# Side-chain mutations in a nanobody designed against Anisakis simplex roadkill

The target was the protein roadkill of Anisakis simplex, named by orthology to a Drosophila melanogaster protein; the sequence used may represent a single domain. The binder was a 121-residue nanobody (VHH), numbered sequentially along the chain rather than by an antibody scheme.

Target sequence: MLEYMYCGSTVNIENIVESVLALSEKYAIKPLKEFCSNCLASKINTNNLGKTAVIAEFYSLTPLIERCARYLSDNHSSVVGSKGWQELKKHNPGLVIRLLELSK

Starting nanobody sequence: QVQLQESGGGLVQPGGSLRLSCAASGRISSNYIHSWFRQAPGKEREFVAVALWGLGYTFYADSVQGRFTVSRDDAKNTVYLQMNSLKPEDTAVYYCAIYQWTTRTKPLTYWGQGTQVTVSS

Backbone model:
């Protein structure tokens, strides 16, 4: 299979969104920052919840933090049992507390 | 390596129109961000428009929303900024920028040299 930039858009959208988010912050492109936040929110799952929450905290995306907390509330046992949650507890315990407080 | 060349700037009366072009020398993937920024004398460079061509989204600064439109011509490897209903406040040097990614590296950023737009009576 030939790898080319066109084909990568279908698989790499999530990776592109992080780069676009960094760009939007650097150049203060508010509508692009909002687009990235919404894209990340639409992709939340058990495997990426921790990473998504870290990104949201770093860029101060309060609506995205709230969406992460809602996902945690709706999927509590799957999330807290995941490796991603254990890594979050180890490296970002303040964020874990924040998410748990919001998830109620 | 990609080089960008803007053109189409000039002097125009208020209410007039201009179309800026940004021609790229070299191959650009369809999955890239094309942006326009502008900088007036003594001010910081500000966002004007951005297009995520691979995803089909465009966004504009509030000050130009409804007056400016981005487009592209893939055959010419060129992107455009159509500027209508121009105001003196639109006077600035306009810069074209292209950002593209791979899955392995940080974005590659290319900037043009700028083209002057002057809106005055």
């Amino acid at each position: 299979m030939l790898e080319y930039m066109y084909c990568g858009s279908t698989v790499n959208i999530e990776n592109i969104v992080e780069s676009v988010l960094a760009l939007s912050e650097k150049y203060a492109i508010k509508p692009l920052k909002e687009f990235c936040s919404n894209c990340l929110a639409s992709k939340i799952n058990t495997n990426n919840l921790g990473k998504t929450a870290v990104i949201a905290e770093f860029y101060s995306l309060t609506p995205l933090i709230e969406r992460c907390a809602r996902y945690l509330s709706d999927n509590h046992s799957s999330v807290v049992g995941s490796k991603g949650w254990q890594e979050l507890k180890k490296h970002n315990p303040g964020l874990v507390i924040r998410l748990l407080e919001l998830s109620k | 390596q990609v080089q960008l060349q803007e053109s189409g700037g000039g002097l125009v009366q208020p209410g007039g129109s201009l179309r800026l072009s940004c021609a790229a020398s070299g191959r650009i993937s369809s999955n890239y961000i094309h942006s326009w920024f502008r900088q007036a004398p003594g001010k910081e460079r500000e966002f004007v428009a951005v297009a995520l061509w691979g995803l089909g989204y465009t966004f504009y600064a509030d000050s130009v929303q409804g007056r400016f439109t981005v487009s592209r011509d893939d055959a010419k490897n060129t992107v455009y900024l159509q500027m209508n209903s121009l105001k003196p406040e639109d006077t600035a040097v306009y810069y074209c920028a292209i950002y593209q990614w791979t899955t392995r590296t940080k974005p590659l950023t290319y900037w043009g040299q700028g083209t002057q737009v002057t809106v005055s009576s």

The site on the target was largely helical and hydrophobic, including Ser19, Val20, Leu23, Tyr27, Pro31, Leu32 and Phe35 in helices and Val11, Asn15, Ile16 and Ile29 in loops. All structures and binding effects below came from computation, not experiment. Each step mutated the incumbent, the best nanobody up to that point, and was compared with it.

## 1. Leu52→Met and Pro107→Val

In the starting nanobody, Leu52 of CDR2 packed against target Leu32 and Phe35, and Pro107 of CDR3 against target Ser19. With Leu52→Met and Pro107→Val, predicted binding improved, and both mutations were carried forward.

The pose shifted. Met52 kept the leucine's partners, Val107 made no stable contact, and binder Val50 gained target Ile29. A flexible methionine may have fitted the hydrophobic surface better, or removing proline may have freed CDR3; the two effects were not separated.

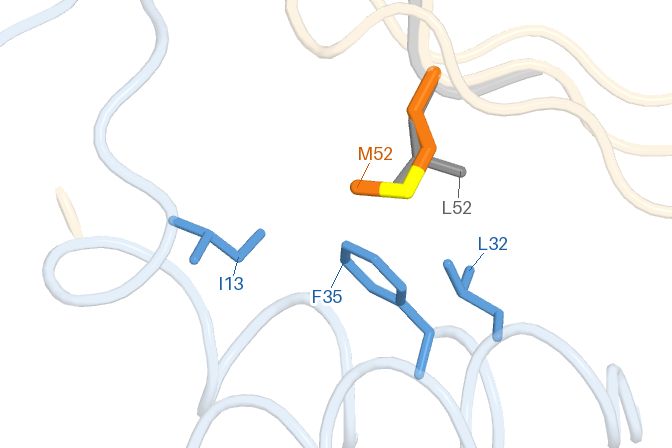
Leu52→Met beside target Ile13, Leu32 and Phe35, with the old side chain gray, the new one orange and target residues blue, as in all close-ups. Only one of the repeated predictions is pictured each time, with dashes for its possible hydrogen bonds; the text follows the consensus of the predictions, so the two can differ.

## 2. Tyr99→Phe

Tyr99 of CDR3 lay against target Leu23 and Tyr27. Carrying Tyr99→Phe, the nanobody was predicted to be a stronger binder, and it became the incumbent.

Phe99 kept both partners in a shifted pose. The tyrosine hydroxyl had shown no hydrogen bond to the target, so removing it plausibly spared the cost of burying a polar group while preserving the ring.

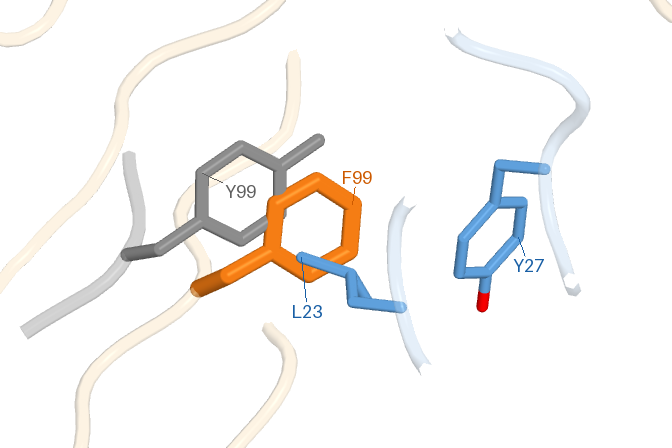
Tyr99→Phe with target Leu23 and Tyr27.

## 3. Tyr57→Val

Tyr57 of CDR2 rested on target Phe35. Bearing Tyr57→Val, the nanobody was expected to bind with about the same strength, and the incumbent was retained.

As the pose moved, Val57 met target Tyr6 instead, and binder Phe59 gained target Leu32. The ring at position 57 appeared dispensable, perhaps because other CDR2 residues also covered that surface.

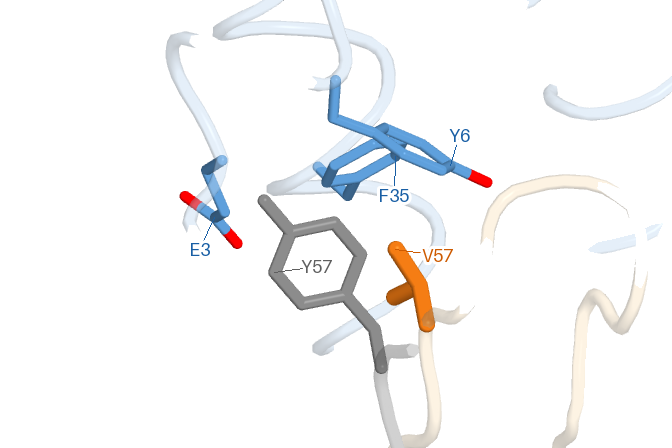
Tyr57→Val with target Glu3, Tyr6 and Phe35.

## 4. Leu55→Ile and Phe59→Ile

In CDR2, Leu55 contacted target Phe35, and Phe59 contacted target Pro31 and Phe35. Against the target, Leu55→Ile with Phe59→Ile made for a worse binder in the model, and neither was kept.

Ile55 still reached Phe35, whereas Ile59 gave it up and lay on target Pro31 and Leu32. Binder Arg45 also lost target Tyr27. The missing aromatic contact at position 59 was a plausible cause, although neither mutation was tested alone.

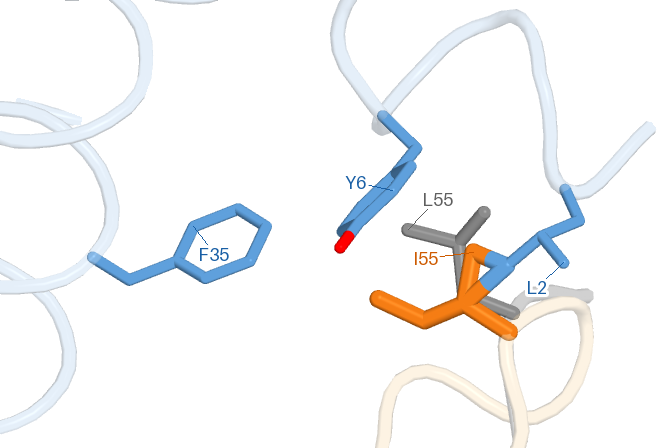
Leu55→Ile with target Leu2, Tyr6 and Phe35, the old binder superposed on the new pose.

## 5. Met52→Ala

In the incumbent, Met52 of CDR2 packed against target Phe35. Met52→Ala was predicted to be detrimental to binding and was discarded.

Ala52 made no lasting contact, and the pose shifted. A methyl group was probably too short to reach the surface that both leucine and methionine had covered.

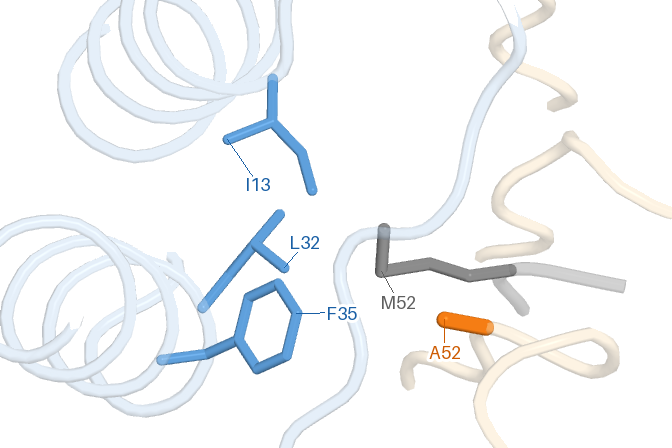
Met52→Ala with target Ile13, Leu32 and Phe35.

## 6. Phe99→Ile

The Phe99 ring in CDR3 contacted both Leu23 and Tyr27 of the target. With Phe99→Ile, computed binding weakened sharply, and the incumbent stood.

Ile99 retained only Leu23. In the altered pose, binder Arg45 lost target Tyr27 and binder Trp101 lost target Ser19. Hydrophobicity alone was evidently insufficient: the shorter, branched side chain seemed unable to bridge to the target's tyrosine.

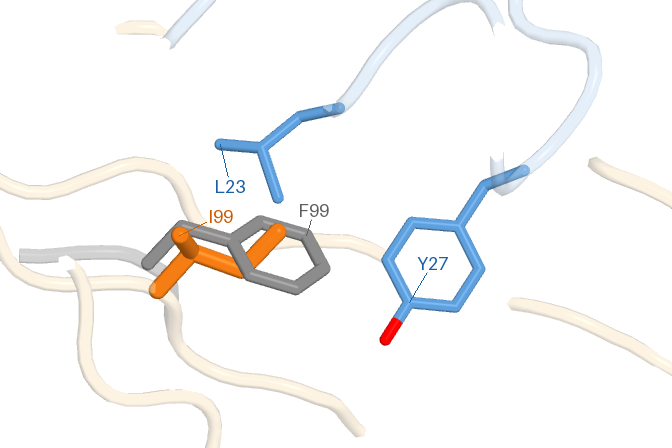
Phe99→Ile with target Leu23 and Tyr27.

## 7. Phe99→Trp

This step again replaced Phe99, the CDR3 partner of target Leu23 and Tyr27. Carrying Phe99→Trp, the nanobody was predicted to bind about as well as the incumbent, so phenylalanine remained.

Trp99 held both partners and extended to target Ile29, which binder Phe37 lost. Binder Ile33 and Phe59 gained target Val20 and Leu32, respectively. The site apparently accommodated a larger aromatic group, but the indole may partly have taken over a neighbor's contact instead of adding useful packing.

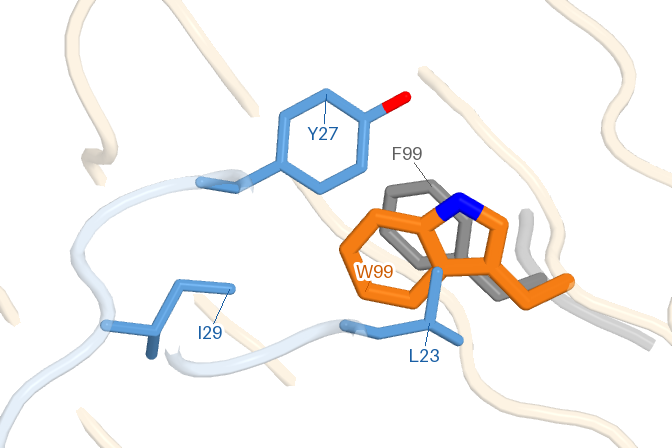
Phe99→Trp with target Leu23, Tyr27 and Ile29.

## 8. Phe99→Val

Valine was next substituted for the CDR3 ring that spanned target Leu23 and Tyr27. Bearing Phe99→Val, the nanobody bound far less strongly in the model and was set aside.

Like isoleucine, Val99 reached Leu23 but not Tyr27. The pose shifted, and binder Trp101 lost target Ser19, while binder Ile33 gained target Val20. The repeated pattern suggested that position 99 needed the reach and flat face of an aromatic ring.

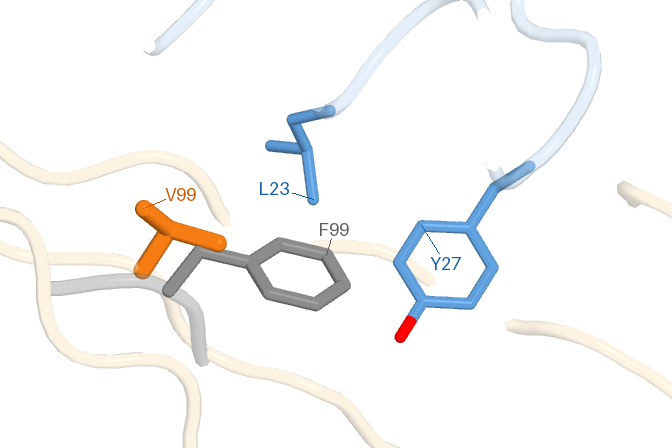
Phe99→Val with target Leu23 and Tyr27.

## 9. Ile33→Val and Phe99→Val

Ile33 of CDR1 only grazed target Val20 and Leu32, while Phe99 packed against target Leu23 and Tyr27. Together, Ile33→Val and Phe99→Val made for a much worse predicted binder, and both were dropped.

The complex could not be placed with confidence, so no new contacts were assigned. Val99 had already been strongly unfavorable alone, and shortening residue 33 offered no rescue.

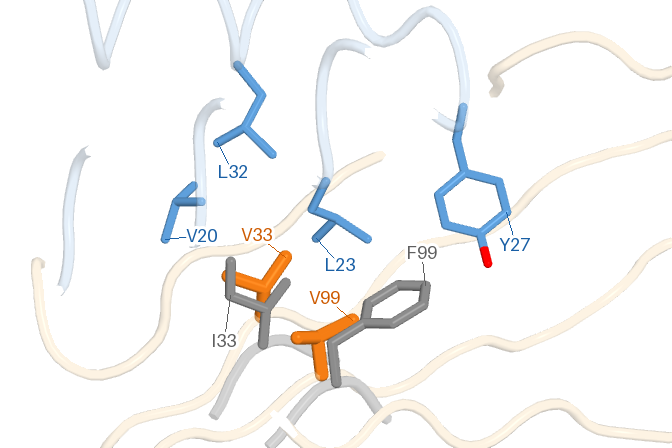
Phe99→Val and Ile33→Val with target Val20, Leu23, Tyr27 and Leu32.

## 10. Asn31→Glu, Ile33→Leu and Tyr57→Asp

In CDR1, Asn31 lightly touched target Val11, and Ile33 brushed target Val20 and Leu32; in CDR2, Tyr57 lay on target Phe35. The combination of Asn31→Glu, Ile33→Leu and Tyr57→Asp was predicted to be beneficial, and all three entered the incumbent.

Glu31 packed against target Ile16, presumably through its methylene groups. Leu33 made marginal contact with target Leu23 and Leu32, as did Asp57 with Phe35. In the new pose, binder Trp53 gained target Ile16 and binder Phe59 gained Leu32, while binder Arg45 and Val50 lost target Tyr27 and Ile29, respectively. Better coverage of Ile16 may have explained the gain, but no single mutation could be credited.

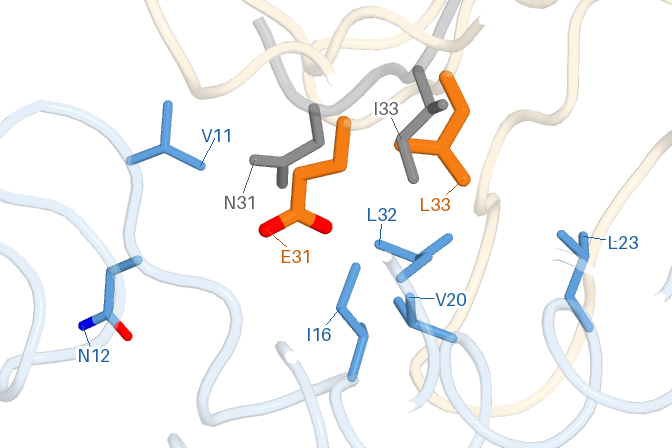
Asn31→Glu and Ile33→Leu with target Val11, Asn12, Ile16, Val20, Leu23 and Leu32.

## 11. Trp101→Phe and Lys106→Ser

Trp101 of CDR3 covered target Ile16, Ser19, Val20 and Leu23 and hydrogen-bonded to Ser19; nearby Lys106 had no stable contact. With Trp101→Phe and Lys106→Ser, predicted binding weakened greatly, and the pair was rejected.

Phe101 preserved the packing but, lacking the indole NH, not the hydrogen bond. Binder Ser106 and Arg104 formed backbone-mediated hydrogen bonds with Ser19, yet Arg104 left target Asn15 and approached the like-charged target Lys51. Binder Phe37 also lost target Ile29. The lost tryptophan bond and the charge repulsion may both have contributed.

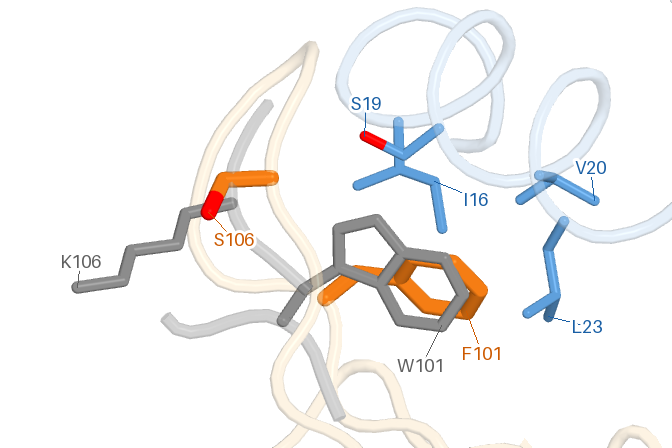
Trp101→Phe and Lys106→Ser with target Ile16, Ser19, Val20 and Leu23.

## 12. Leu33→Asn

Leu33 of CDR1 sat at the margin of target Leu23 and Leu32. Carrying Leu33→Asn, the nanobody was modelled as a far weaker binder, and leucine was retained.

Asn33 had no persistent contact. The pose changed, and binder Trp53 lost target Ile16, although binder Met52 and Leu55 gained target Leu32 and Phe35, respectively. A polar amide was probably ill suited to this hydrophobic neighborhood, where leucine may have supported the surrounding side chains.

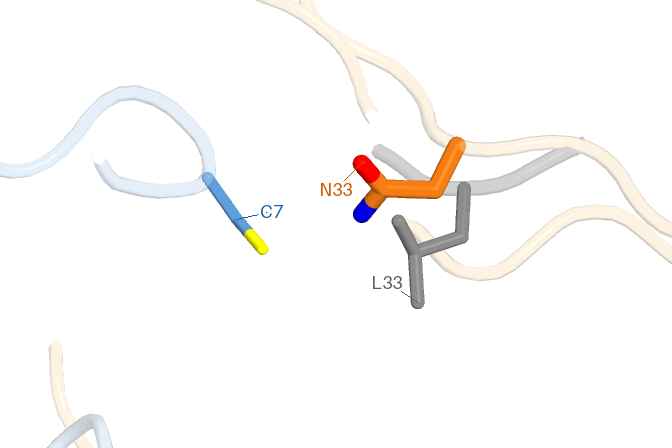
Leu33→Asn with target Cys7, the old binder superposed on the new pose.

## 13. Thr109→Ser

Thr109 of CDR3 made only glancing contact with target Tyr27. Bearing Thr109→Ser, the nanobody was predicted to bind much less strongly, and the mutation was not adopted.

Ser109 lost that contact, and nothing else changed at the interface. The contacts did not explain so large an effect; the branched threonine may have helped shape the loop.

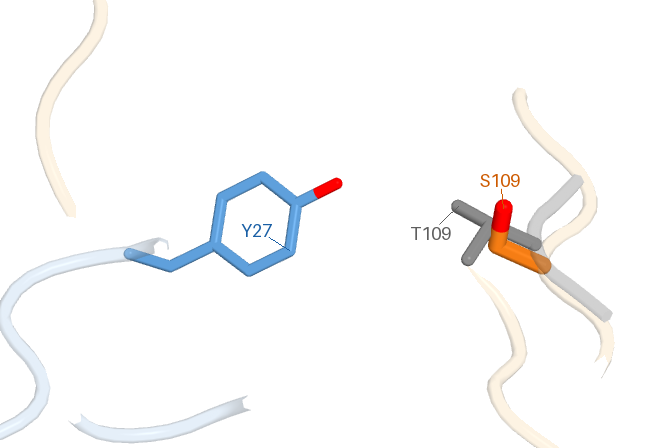
Thr109→Ser with target Tyr27.

## 14. Gly56→Phe and Thr105→Tyr

Gly56 of CDR2 had no regular partner, and Thr105 of CDR3 grazed target Ser19. Gly56→Phe with Thr105→Tyr made for a worse binder in the calculation, leaving the incumbent in place.

Neither ring packed substantially: Phe56 skimmed target Thr10, and Tyr105 skimmed Ser19. Binder Arg104 again approached target Lys51. The added bulk apparently bought little to offset that repulsion or any strain from replacing glycine.

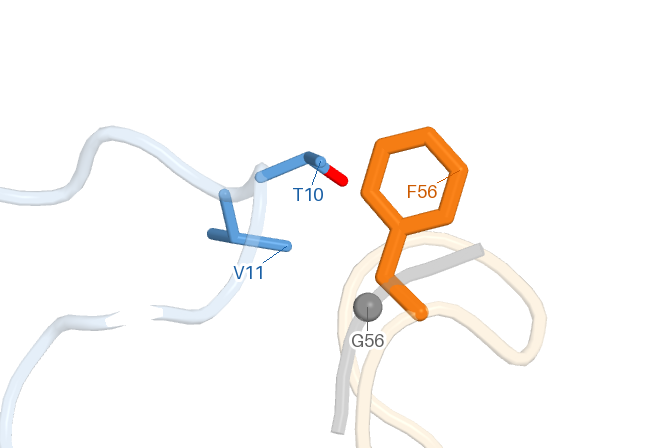
Gly56→Phe with target Thr10 and Val11.

## 15. Glu31→Ile and Trp101→Ile

Glu31 of CDR1 contacted target Ile16, while Trp101 of CDR3 spanned target Ile16, Ser19, Val20 and Leu23 and hydrogen-bonded to Ser19. Glu31→Ile with Trp101→Ile was computed to be detrimental, and neither was carried forward.

Ile31 reached target Val11 as well as Ile16, but Ile101 kept only Ile16. In the shifted pose, binder Trp53 lost Ile16, binder Met52 gained target Leu32, and binder Thr105 formed a backbone-mediated hydrogen bond with Ser19. These gains probably fell short of replacing the broad indole surface.

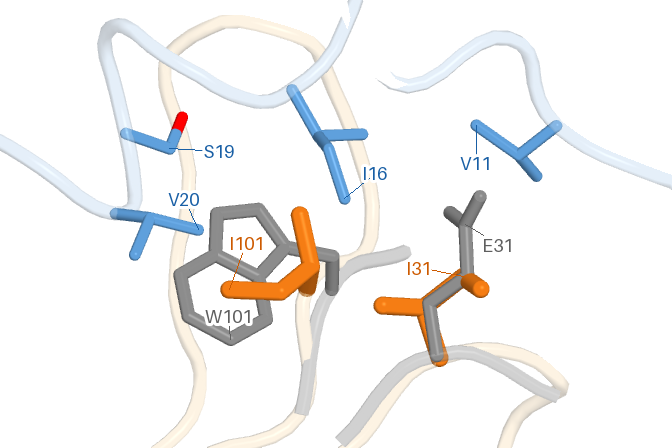
Trp101→Ile and Glu31→Ile with target Val11, Ile16, Ser19 and Val20, the old binder superposed on the new pose.

## 16. Glu31→Ile, Trp53→Tyr and Trp101→Ile

Glu31 and Trp101, with the contacts just described, were mutated alongside Trp53 of CDR2, which packed against target Val11 and Ile16. With Glu31→Ile, Trp53→Tyr and Trp101→Ile, predicted binding weakened, and the incumbent was unchanged.

The pose moved, and Tyr53 made no stable contact. Ile31 lay on Val11 and Ile16, and Ile101 on Ile16 and target Ser19. Binder Thr105 and Val107 also engaged Ser19, while target Leu32 exchanged binder Phe59 for Leu33. Position 101 again missed target Val20 and Leu23, a likely cause of the loss; the cost of Tyr53 itself remained unclear.

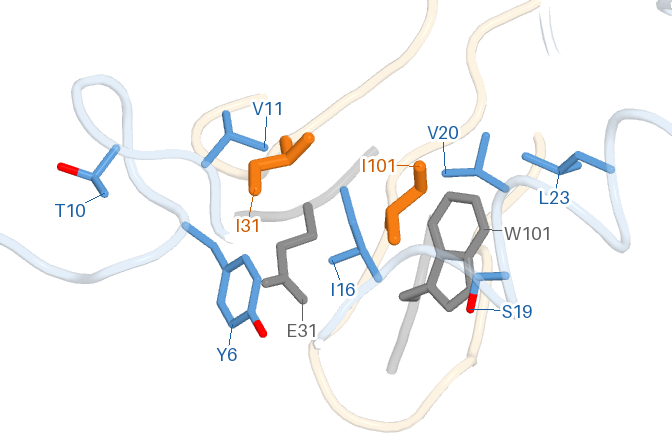
Trp101→Ile and Glu31→Ile with target residues including Val11, Ile16, Ser19, Val20 and Leu23.

## 17. Met52→Ile and Thr103→Trp

Met52 of CDR2 rested on target Phe35, whereas Thr103 of CDR3 had no consistent contact. Carrying Met52→Ile and Thr103→Trp, the nanobody was expected to be a much weaker binder and was not retained.

Ile52 still met Phe35, and Trp103 found no partner. Binder Leu33 replaced Phe59 on target Leu32, and binder Leu55 gained Phe35. These modest changes did not account for the size of the drop, which could not be assigned to either mutation.

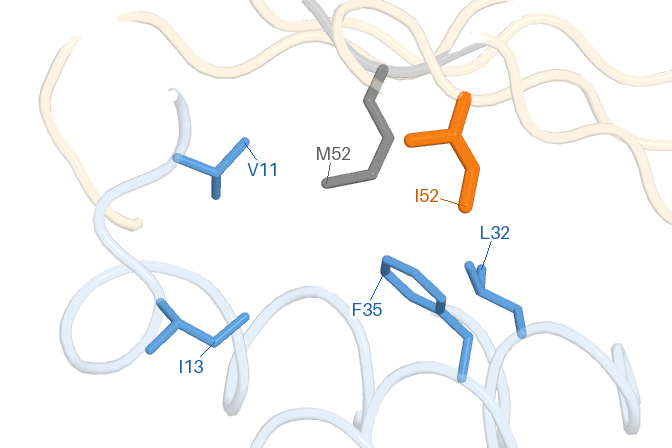
Met52→Ile with target Val11, Ile13, Leu32 and Phe35.

## 18. Leu55→Ile, Phe59→Leu and Thr105→Asn

In CDR2, Leu55 brushed target Thr10, and Phe59 packed against target Pro31, Leu32 and Phe35; Thr105 of CDR3 grazed target Ser19. Bearing Leu55→Ile, Phe59→Leu and Thr105→Asn, the nanobody was predicted to bind far less strongly, and all three were discarded.

Ile55 reached Phe35, and Asn105 stayed marginal at Ser19. Leu59 kept Pro31 and Leu32 but lost Phe35, echoing step 4. This pointed to the value of a ring at position 59, although both variants also carried Ile55.

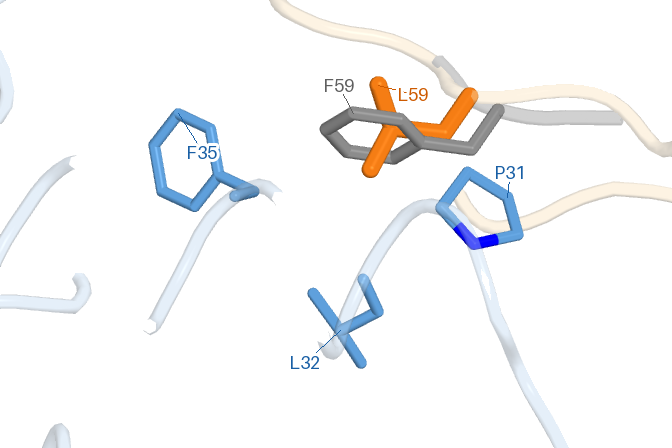
Phe59→Leu with target Pro31, Leu32 and Phe35.

## What the predictions favored at this site

The best design overall was that of step 10, carrying Asn31→Glu, Ile33→Leu, Leu52→Met, Tyr57→Asp, Tyr99→Phe and Pro107→Val. It was predicted to bind far better than the starting nanobody, with moderate confidence in the modelled interface.

Final nanobody sequence: QVQLQESGGGLVQPGGSLRLSCAASGRISSEYLHSWFRQAPGKEREFVAVAMWGLGDTFYADSVQGRFTVSRDDAKNTVYLQMNSLKPEDTAVYYCAIFQWTTRTKVLTYWGQGTQVTVSS

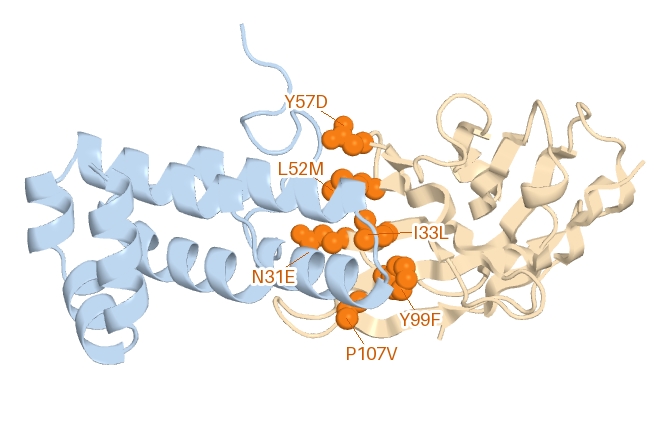
The final complex, with the target pale blue, the binder pale orange and side chains differing from the start shown as orange spheres.

The predictions favored broad hydrophobic coverage, supplied mainly by aromatic side chains. The clearest preference was at binder position 99, where phenylalanine or tryptophan bridged target Leu23 and Tyr27. Binder Trp101 covered the target from Ile16 to Leu23 and hydrogen-bonded to Ser19, and binder Phe59 spanned target Pro31, Leu32 and Phe35. Every replacement of those two residues fared worse, though always alongside other mutations.

Around this core, the favored design placed a long nonpolar side chain at position 52 against target Phe35, with binder Glu31 and Trp53 on target Ile16. Binder Val107 had settled on target Leu23, and framework Phe37, Phe47 and Trp111 covered target Tyr27, Ile29 and Pro31. Position 57 needed no ring, whereas Leu33 and Thr109 mattered despite their light contacts.

The predictions disfavored aliphatic residues at position 99, alanine at 52, asparagine at 33 and serine at 109. More tentatively, they argued against giving up the rings at 59 and 101, adding bulky loop residues that found no partner, and bringing binder Arg104 close to target Lys51.